Target, a MIP18 family-like domain-containing protein from Thermococci: MGRREILELLKSVKNPFTDMDIVSEGLVTKVEVDEVENKVRIYVAFARHTPPHPFVMAVNWPLQAKIVRDMVKVLEDKVGYLEILDDTTLQRYYPLNDEE

Starting binder, a nanobody (VHH) of 116 residues: QLQLVESGGGLVQAGGSLRLSCTASGSTAAMGWFRQGPGKEREFVAVIIVRASLIYYVDSVKGRFTISRDNAKNTLYLQMNSLKSEDTAVYYCAAIPLSDLYYEYWGKGTRVTVSS

Modelled complex:
Amino acid sequence: MGRREILELLKSVKNPFTDMDIVSEGLVTKVEVDEVENKVRIYVAFARHTPPHPFVMAVNWPLQAKIVRDMVKVLEDKVGYLEILDDTTLQRYYPLNDEE
Amino acid sequence: QLQLVESGGGLVQAGGSLRLSCTASGSTAAMGWFRQGPGKEREFVAVIIVRASLIYYVDSVKGRFTISRDNAKNTLYLQMNSLKSEDTAVYYCAAIPLSDLYYEYWGKGTRVTVSS
């Protein structure tokens, strides 16, 4: 599956805060595809759009978790390996278990 | 500038109920409540994400507190039932304006005292 097809699937994922899809609003900033190994790595602009203010953080944490779950739902049956990372800090949002 | 005005605080006996209100001067993307008890740090209580109607609570208030909103009045409510002495705090309304999603605004707070 190529980069373009992955981006089209991700357009079905909405940010509940803005009511916009995560591709059109610029939350998905990079997609890396290894077609030979069927591996996909997606970069999201979560950290740089979450200033360290108490209420902004309390709002964004559960929303980002929901967005990641929705991304996984649209992709999990279409790729062999999926990773979702922050585009600035490189924090891994998916998978969360390190017992791979 | 978004203005937030809380009301509804007061003295109530343990096991009692109280409803807090917060009116925003404009449209909000999110509204919520924090509280600060005597000698404690300010803590998250509840939030509503307005467009999606998503609601989150801190575990210690789940099942006792209910957040709701009157969209026409830009007013957020916190219905507090089965109140305990540990709920004694100044309750602060917070909001993120629809026009600027990276900023937060706070009310002056309303005091809730739960007596035994």
């Amino acid at each position: 599956m190529g980069r373009r097809e992955i981006l089209e699937l991700l357009k079905s994922v909405k940010n509940p805060f803005t009511d916009m899809d995560i591709v059109s609003e610029g939350l998905v900033t990079k997609v890396e595809v290894d077609e030979v190994e069927n591996k996909v790595r997606i970069y999201v602009a979560f950290a740089r759009h979450t200033p360290p203010h108490p209420f902004v953080m309390a709002v964004n944490w559960p929303l980002q978790a929901k967005i990641v779950r929705d991304m996984v739902k649209v992709l999990e049956d279409k790729v062999g390996y999926l990773e979702i990372l922050d585009d600035t800090t490189l924090q891994r949002y998916y998978p969360l278990n390190d017992e791979e | 500038q978004l203005q937030l005005v809380e009301s509804g605080g007061g003295l109530v006996q343990a096991g009692g109920s109280l409803r807090l209100s917060c009116t925003a001067s404009g449209s909000t993307a999110a509204m919520g409540w924090f509280r600060q008890g005597p000698g404690k740090e300010r803590e998250f209580v509840a939030v509503i994400i307005v467009r999606a109607s998503l609601i989150y609570y801190v575990d210690s208030v789940k099942g006792r507190f209910t957040i709701s909103r009157d969209n026409a009045k830009n007013t957020l409510y916190l219905q507090m039932n089965s109140l305990k002495s540990e709920d004694t705090a100044v309750y602060y309304c917070a909001a993120i304006p629809l026009s600027d999603l990276y900023y937060e605004y706070w009310g002056k707070g309303t005091r809730v005292t739960v007596s035994s």

The site combined a largely hydrophobic helical surface of the target (P54, F55, V56, A58, V59, P62, L63 and K66) with loops around F17 and H49. In the starting complex, target F55 lay among binder A30, F34, V47, A94, I96, E104 and W106, while target F17 met binder A29, I49, I96 and L101. Residues are numbered sequentially along each chain, without an antibody numbering scheme.

All structures and all shifts in binding were computed predictions, and none was checked by experiment. Each design made one replacement in the working design, meaning the best sequence up to that point.

The first design changed A to W at position 52 and was expected to enhance affinity. Alanine had touched only target P16. Tryptophan kept that contact, reached target K14 and formed a hydrogen bond with target D19, while the neighbouring binder R51 gained contact with target T18. The indole ring probably suited this loop because it offered both a broad surface and a hydrogen-bond donor. W52 entered the working design.

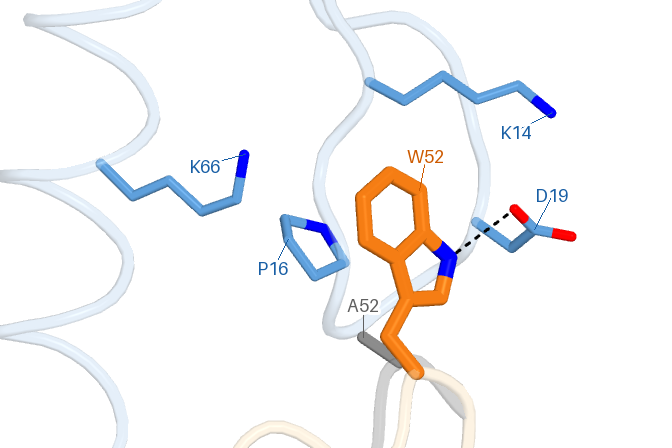
A to W at position 52, with the old side chain in gray, the new one in orange and target K14, P16, D19 and K66 in blue. Each close-up shows one of several predicted models, with close polar atoms joined by dashes; the text goes by what most predictions agree on, which may be fewer bonds.

Replacing I with W at position 96 gave a design that was far inferior by the score. Isoleucine had bridged target F17 in the loop and F55, V56 and V59 in the helix. With tryptophan, the binder could not be placed reliably on the target, which suggested that the space between these residues was too small for a double ring. I96 stayed.

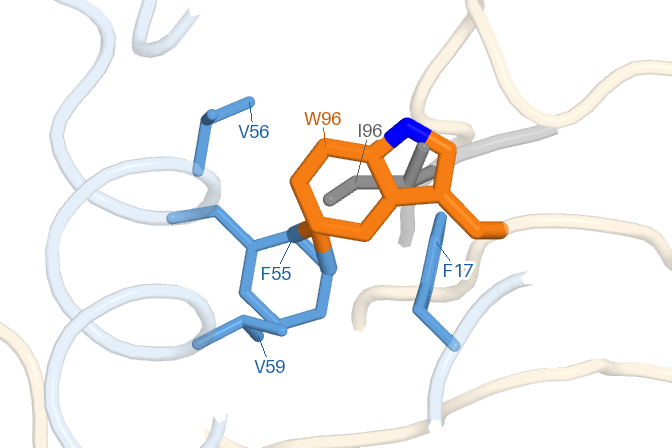
I to W at position 96, with target F17, F55, V56 and V59.

A change of Y to I at position 56 was expected to reduce affinity. Both side chains rested against target P62, but binder L54 lost its contact with target K66. A flat aromatic ring often fits well against proline, and the branched isoleucine may have been a poorer match. The tyrosine was retained.

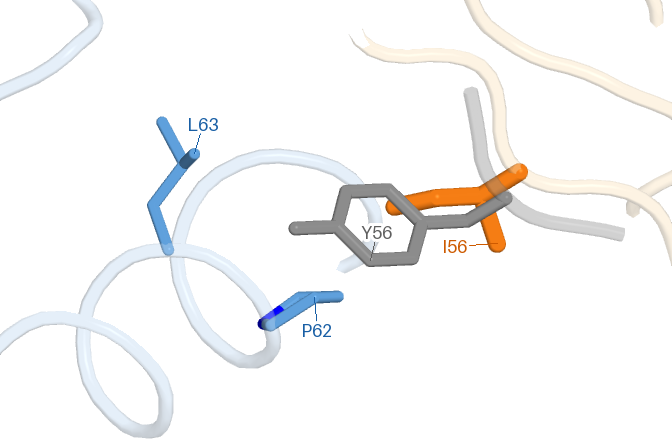
Y to I at position 56, beside target P62 and L63.

With W to Y at position 52, the design was inferior by the score and was set aside. Tyrosine still touched target P16 and hydrogen-bonded to target D19, but it did not reach target K14. Binder R51 lost its packing and backbone hydrogen bond with target T18, and binder L54 came away from target K66. An aromatic ring and a bond to D19 were apparently not enough to stand in for tryptophan.

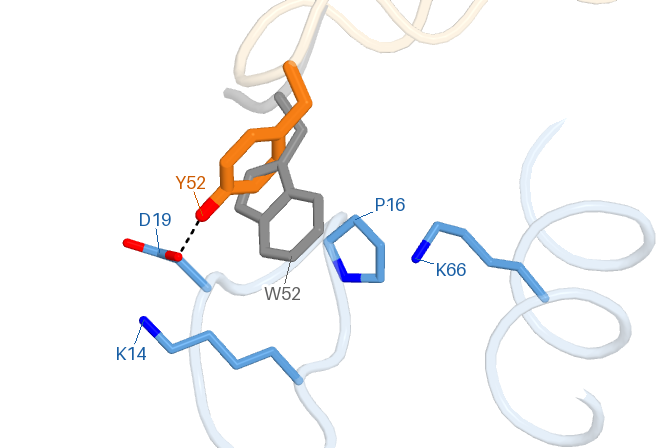
W to Y at position 52, with target K14, P16, D19 and K66.

The next design, W to D at position 52, was expected to reduce affinity. Of tryptophan's partners, aspartate kept only target P16, and binder R51 again lost its hold on target T18. The short side chain covered less of the loop, and its negative charge may have been unwelcome near target D19. W52 remained.

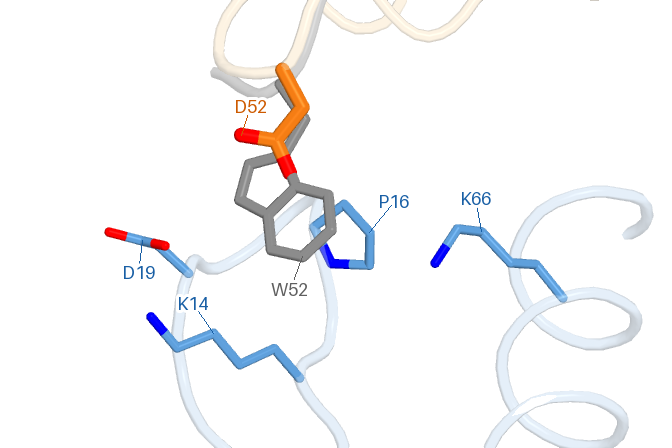
W to D at position 52, with target K14, P16, D19 and K66.

Exchanging I for F at position 49 proved inferior by the score. Phenylalanine met the same target residues as isoleucine, F17, V59 and L63, but the surrounding contacts shifted. Target V59 traded binder A30 for F44 and V47, target P54 traded binder F34 for E104, and binder F44 left target A58. The larger ring seemed to push the helix into a less favorable fit, and I49 was kept.

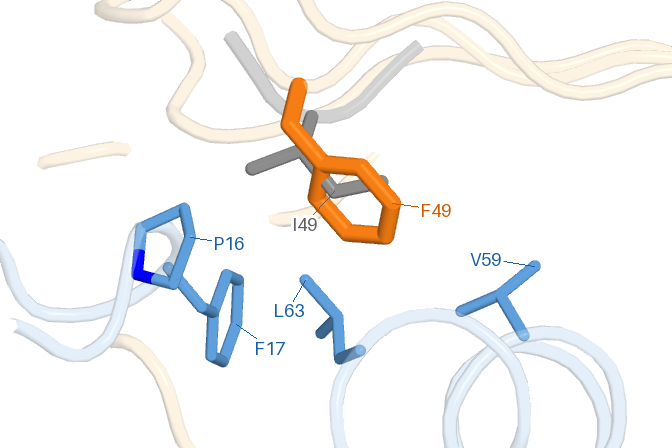
I to F at position 49, among target P16, F17, V59 and L63.

The replacement of Y with L at position 102 left predicted affinity about the same. Tyrosine had lain against target H49 and P51, whereas leucine touched only P51. This implied that the ring's contact with the histidine contributed little. The working design was unchanged.

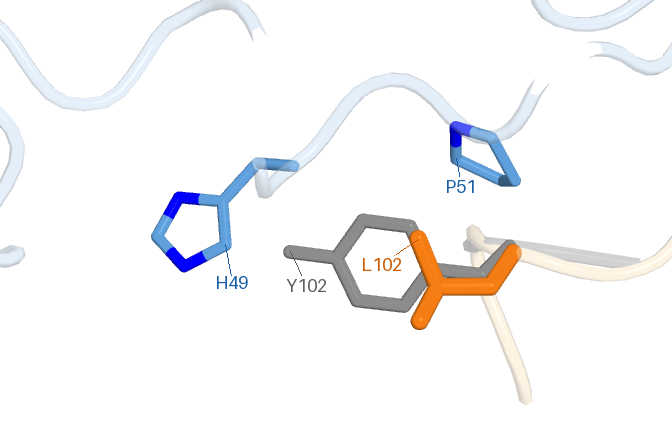
Y to L at position 102, beside target H49 and P51.

Changing W to K at position 52 was expected to reduce affinity. Lysine touched target P16 and formed a salt bridge with target D19, but the contact with target K14 disappeared, as did those between binder R51 and target T18. The charge pair apparently did not make up for the lost packing and hydrogen bonding, so tryptophan stayed.

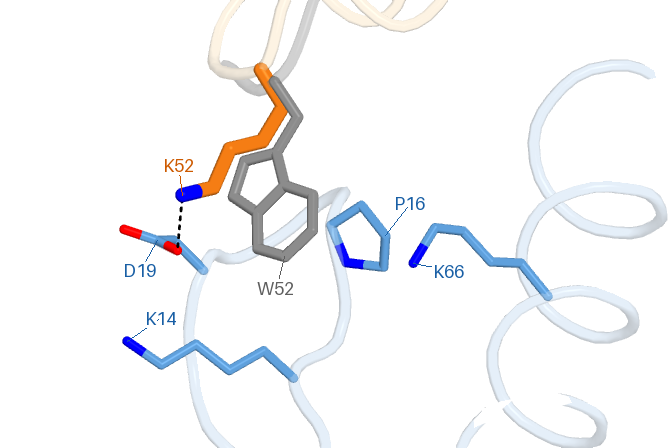
W to K at position 52, with target K14, P16, D19 and K66.

The design carrying A to F at position 94 was far inferior by the score. Alanine's methyl group had sat directly against target F55, and with phenylalanine no dependable binding arrangement was found. The added ring probably occupied space that the target's own ring needed. A94 was retained.

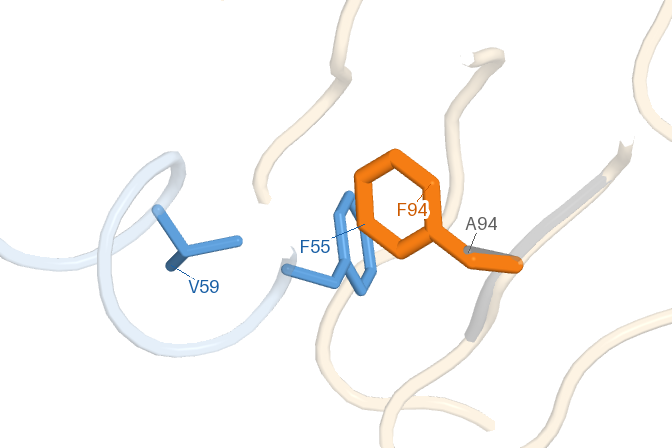
A to F at position 94, laid onto the earlier design's pose, with target F55 and V59.

A change of A to I at position 30 was expected to reduce affinity greatly. Alanine had fitted against target F55 and V59, and isoleucine left the binder's placement uncertain. Although a hydrophobic side chain matched these neighbours chemically, there seemed to be no room for a larger one. The replacement was dropped.

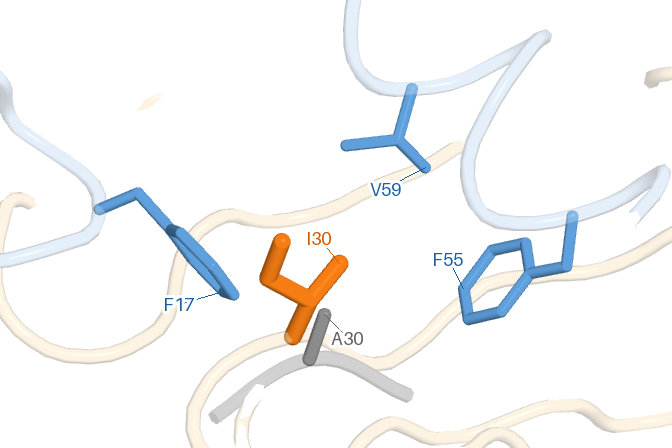
A to I at position 30, with target F17, F55 and V59.

Replacing G with L at position 32 made the design far inferior by the score. Glycine had only grazed target F55, and the leucine variant yielded no trustworthy complex. The absence of a side chain may have been what left room for the target's ring, though leucine could also have disturbed the nanobody's own packing. G32 stayed.

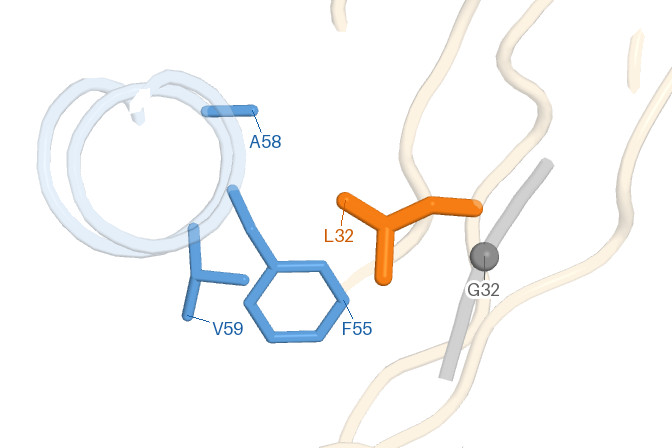
G to L at position 32, with target F55, A58 and V59.

With E to D at position 104, the design was about level by the score. Like glutamate, aspartate touched target H53 and F55 and hydrogen-bonded to the backbone of target F55 and V56. It added packing against V56, and binder W106 reached target P54, without clear benefit. Either carboxylate seemed able to accept bonds from the backbone amides near the start of the helix. The working design kept E104.

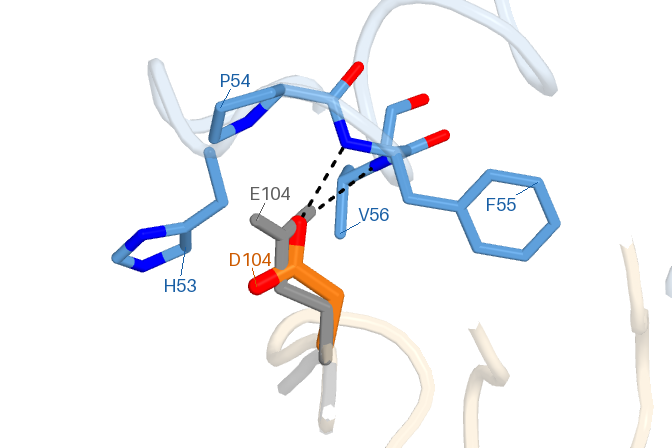
E to D at position 104, with target H53, P54, F55 and V56.

The next design changed Y to E at position 102 and was expected to enhance affinity. Glutamate preserved the contacts with target H49 and P51 and added a hydrogen bond to H49. Since leucine had made little difference here, the gain plausibly came from giving the histidine a polar partner. E102 joined W52 in the working design.

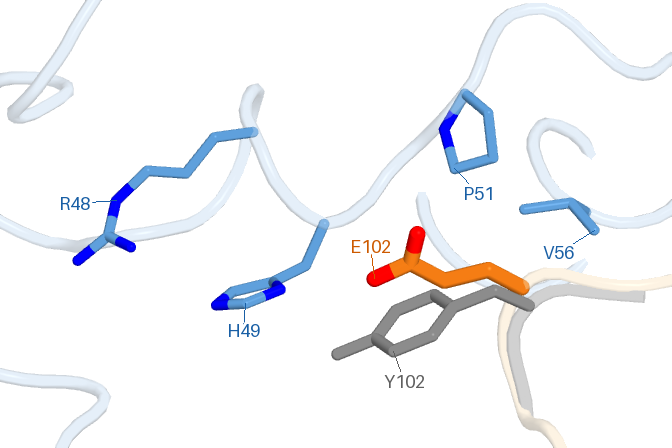
Y to E at position 102, with target R48, H49, P51 and V56.

Exchanging A for F at position 30 was far inferior by the score. Phenylalanine kept target F55 and reached F17 and L63, but gave up V59. Binder A29 and I49 both lost target F17, and I49 also lost target V59. New contacts, including a salt bridge from binder R51 to target D19, did not compensate. As with isoleucine, bulk at this position appeared to disrupt a close fit, and A30 remained.

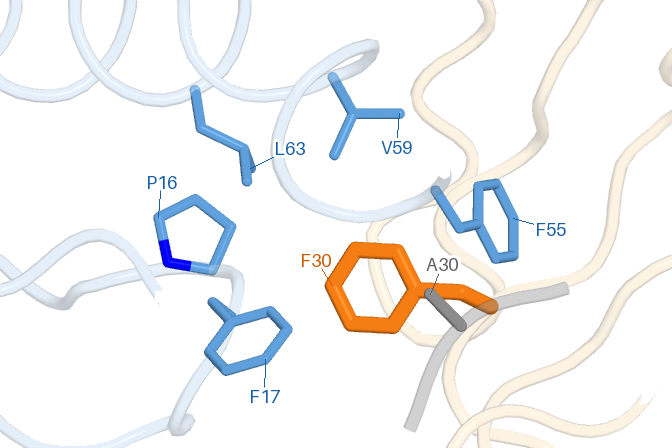
A to F at position 30, among target P16, F17, F55, V59 and L63.

Changing A to L at position 29 was expected to reduce affinity sharply. Leucine touched target F17 just as alanine had. Elsewhere, however, binder R51 shifted its packing from target T18 to D19, and binder E102 lost both its packing and its hydrogen bond with target H49. The larger side chain may have nudged the whole binder out of position. Alanine was kept.

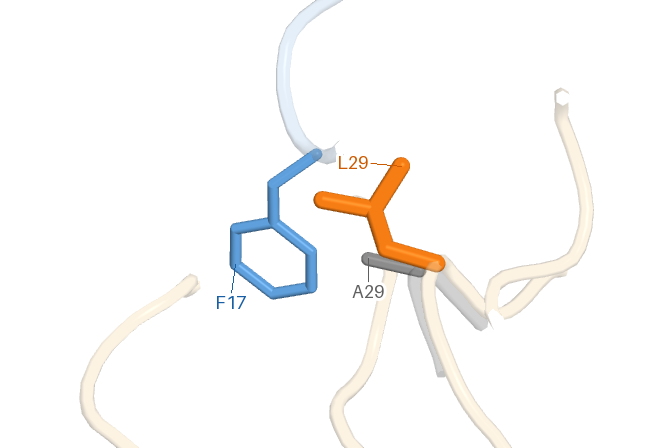
A to L at position 29, beside target F17.

The design with Y to I at position 103 was superior by the score. Both side chains made only marginal contact with target V56, so the contacts did not explain the gain. I103 was carried into the working design alongside W52 and E102.

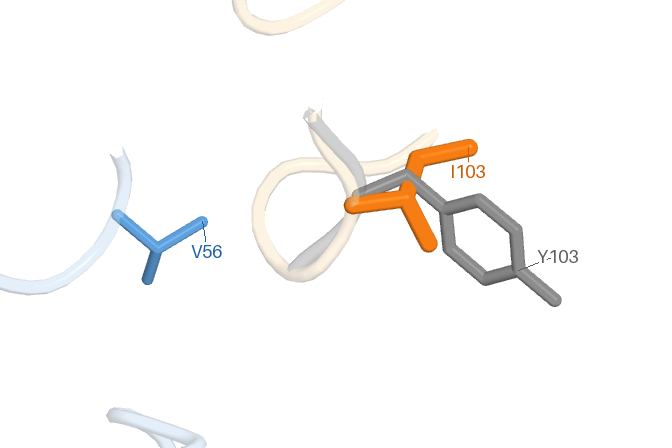
Y to I at position 103, near target V56.

A change of E to S at position 104 was expected to reduce affinity. Serine still touched target F55, but lost the contact with target H53 and the hydrogen bonds to the backbone of target F55 and V56. Given that aspartate had been tolerated, the position seemed to need a carboxylate that could reach those amides. E104 stayed.

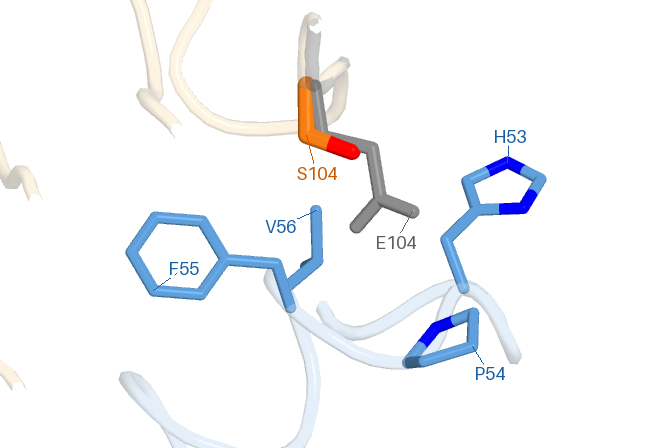
E to S at position 104, with target H53, P54, F55 and V56.

The best design overall combined A to W at position 52, Y to E at position 102 and Y to I at position 103. It was far superior to the starting nanobody by the score, and its interface was predicted with confidence.

Final sequence: QLQLVESGGGLVQAGGSLRLSCTASGSTAAMGWFRQGPGKEREFVAVIIVRWSLIYYVDSVKGRFTISRDNAKNTLYLQMNSLKSEDTAVYYCAAIPLSDLEIEYWGKGTRVTVSS

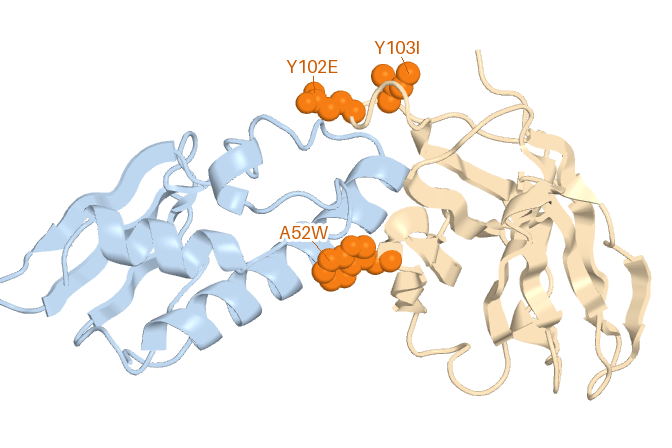
The whole final complex, with the target in pale blue, the binder in pale orange and the side chains that differ from the start as orange spheres.

The predictions favored a binder with a close-fitting hydrophobic surface around target F55, V59 and F17. That meant small residues at binder positions 29, 30, 32 and 94, isoleucine at 49 and 96, and tyrosine over isoleucine at 56, against target P62. Binder F34, F44, V47, R51, L54, L101 and W106 also formed part of the interface but were never varied.

Around this core, the predictions favored tryptophan at binder position 52 for the target loop from K14 to D19, glutamate at 102 for target H49, and either glutamate or aspartate at 104 for the backbone of target F55 and V56. Isoleucine was preferred to tyrosine at 103, for no evident structural reason. The changes to avoid were trading W52 for a smaller side chain, removing the carboxylate at 104 and, above all, adding bulk in the core, where every enlargement tried was expected to reduce affinity.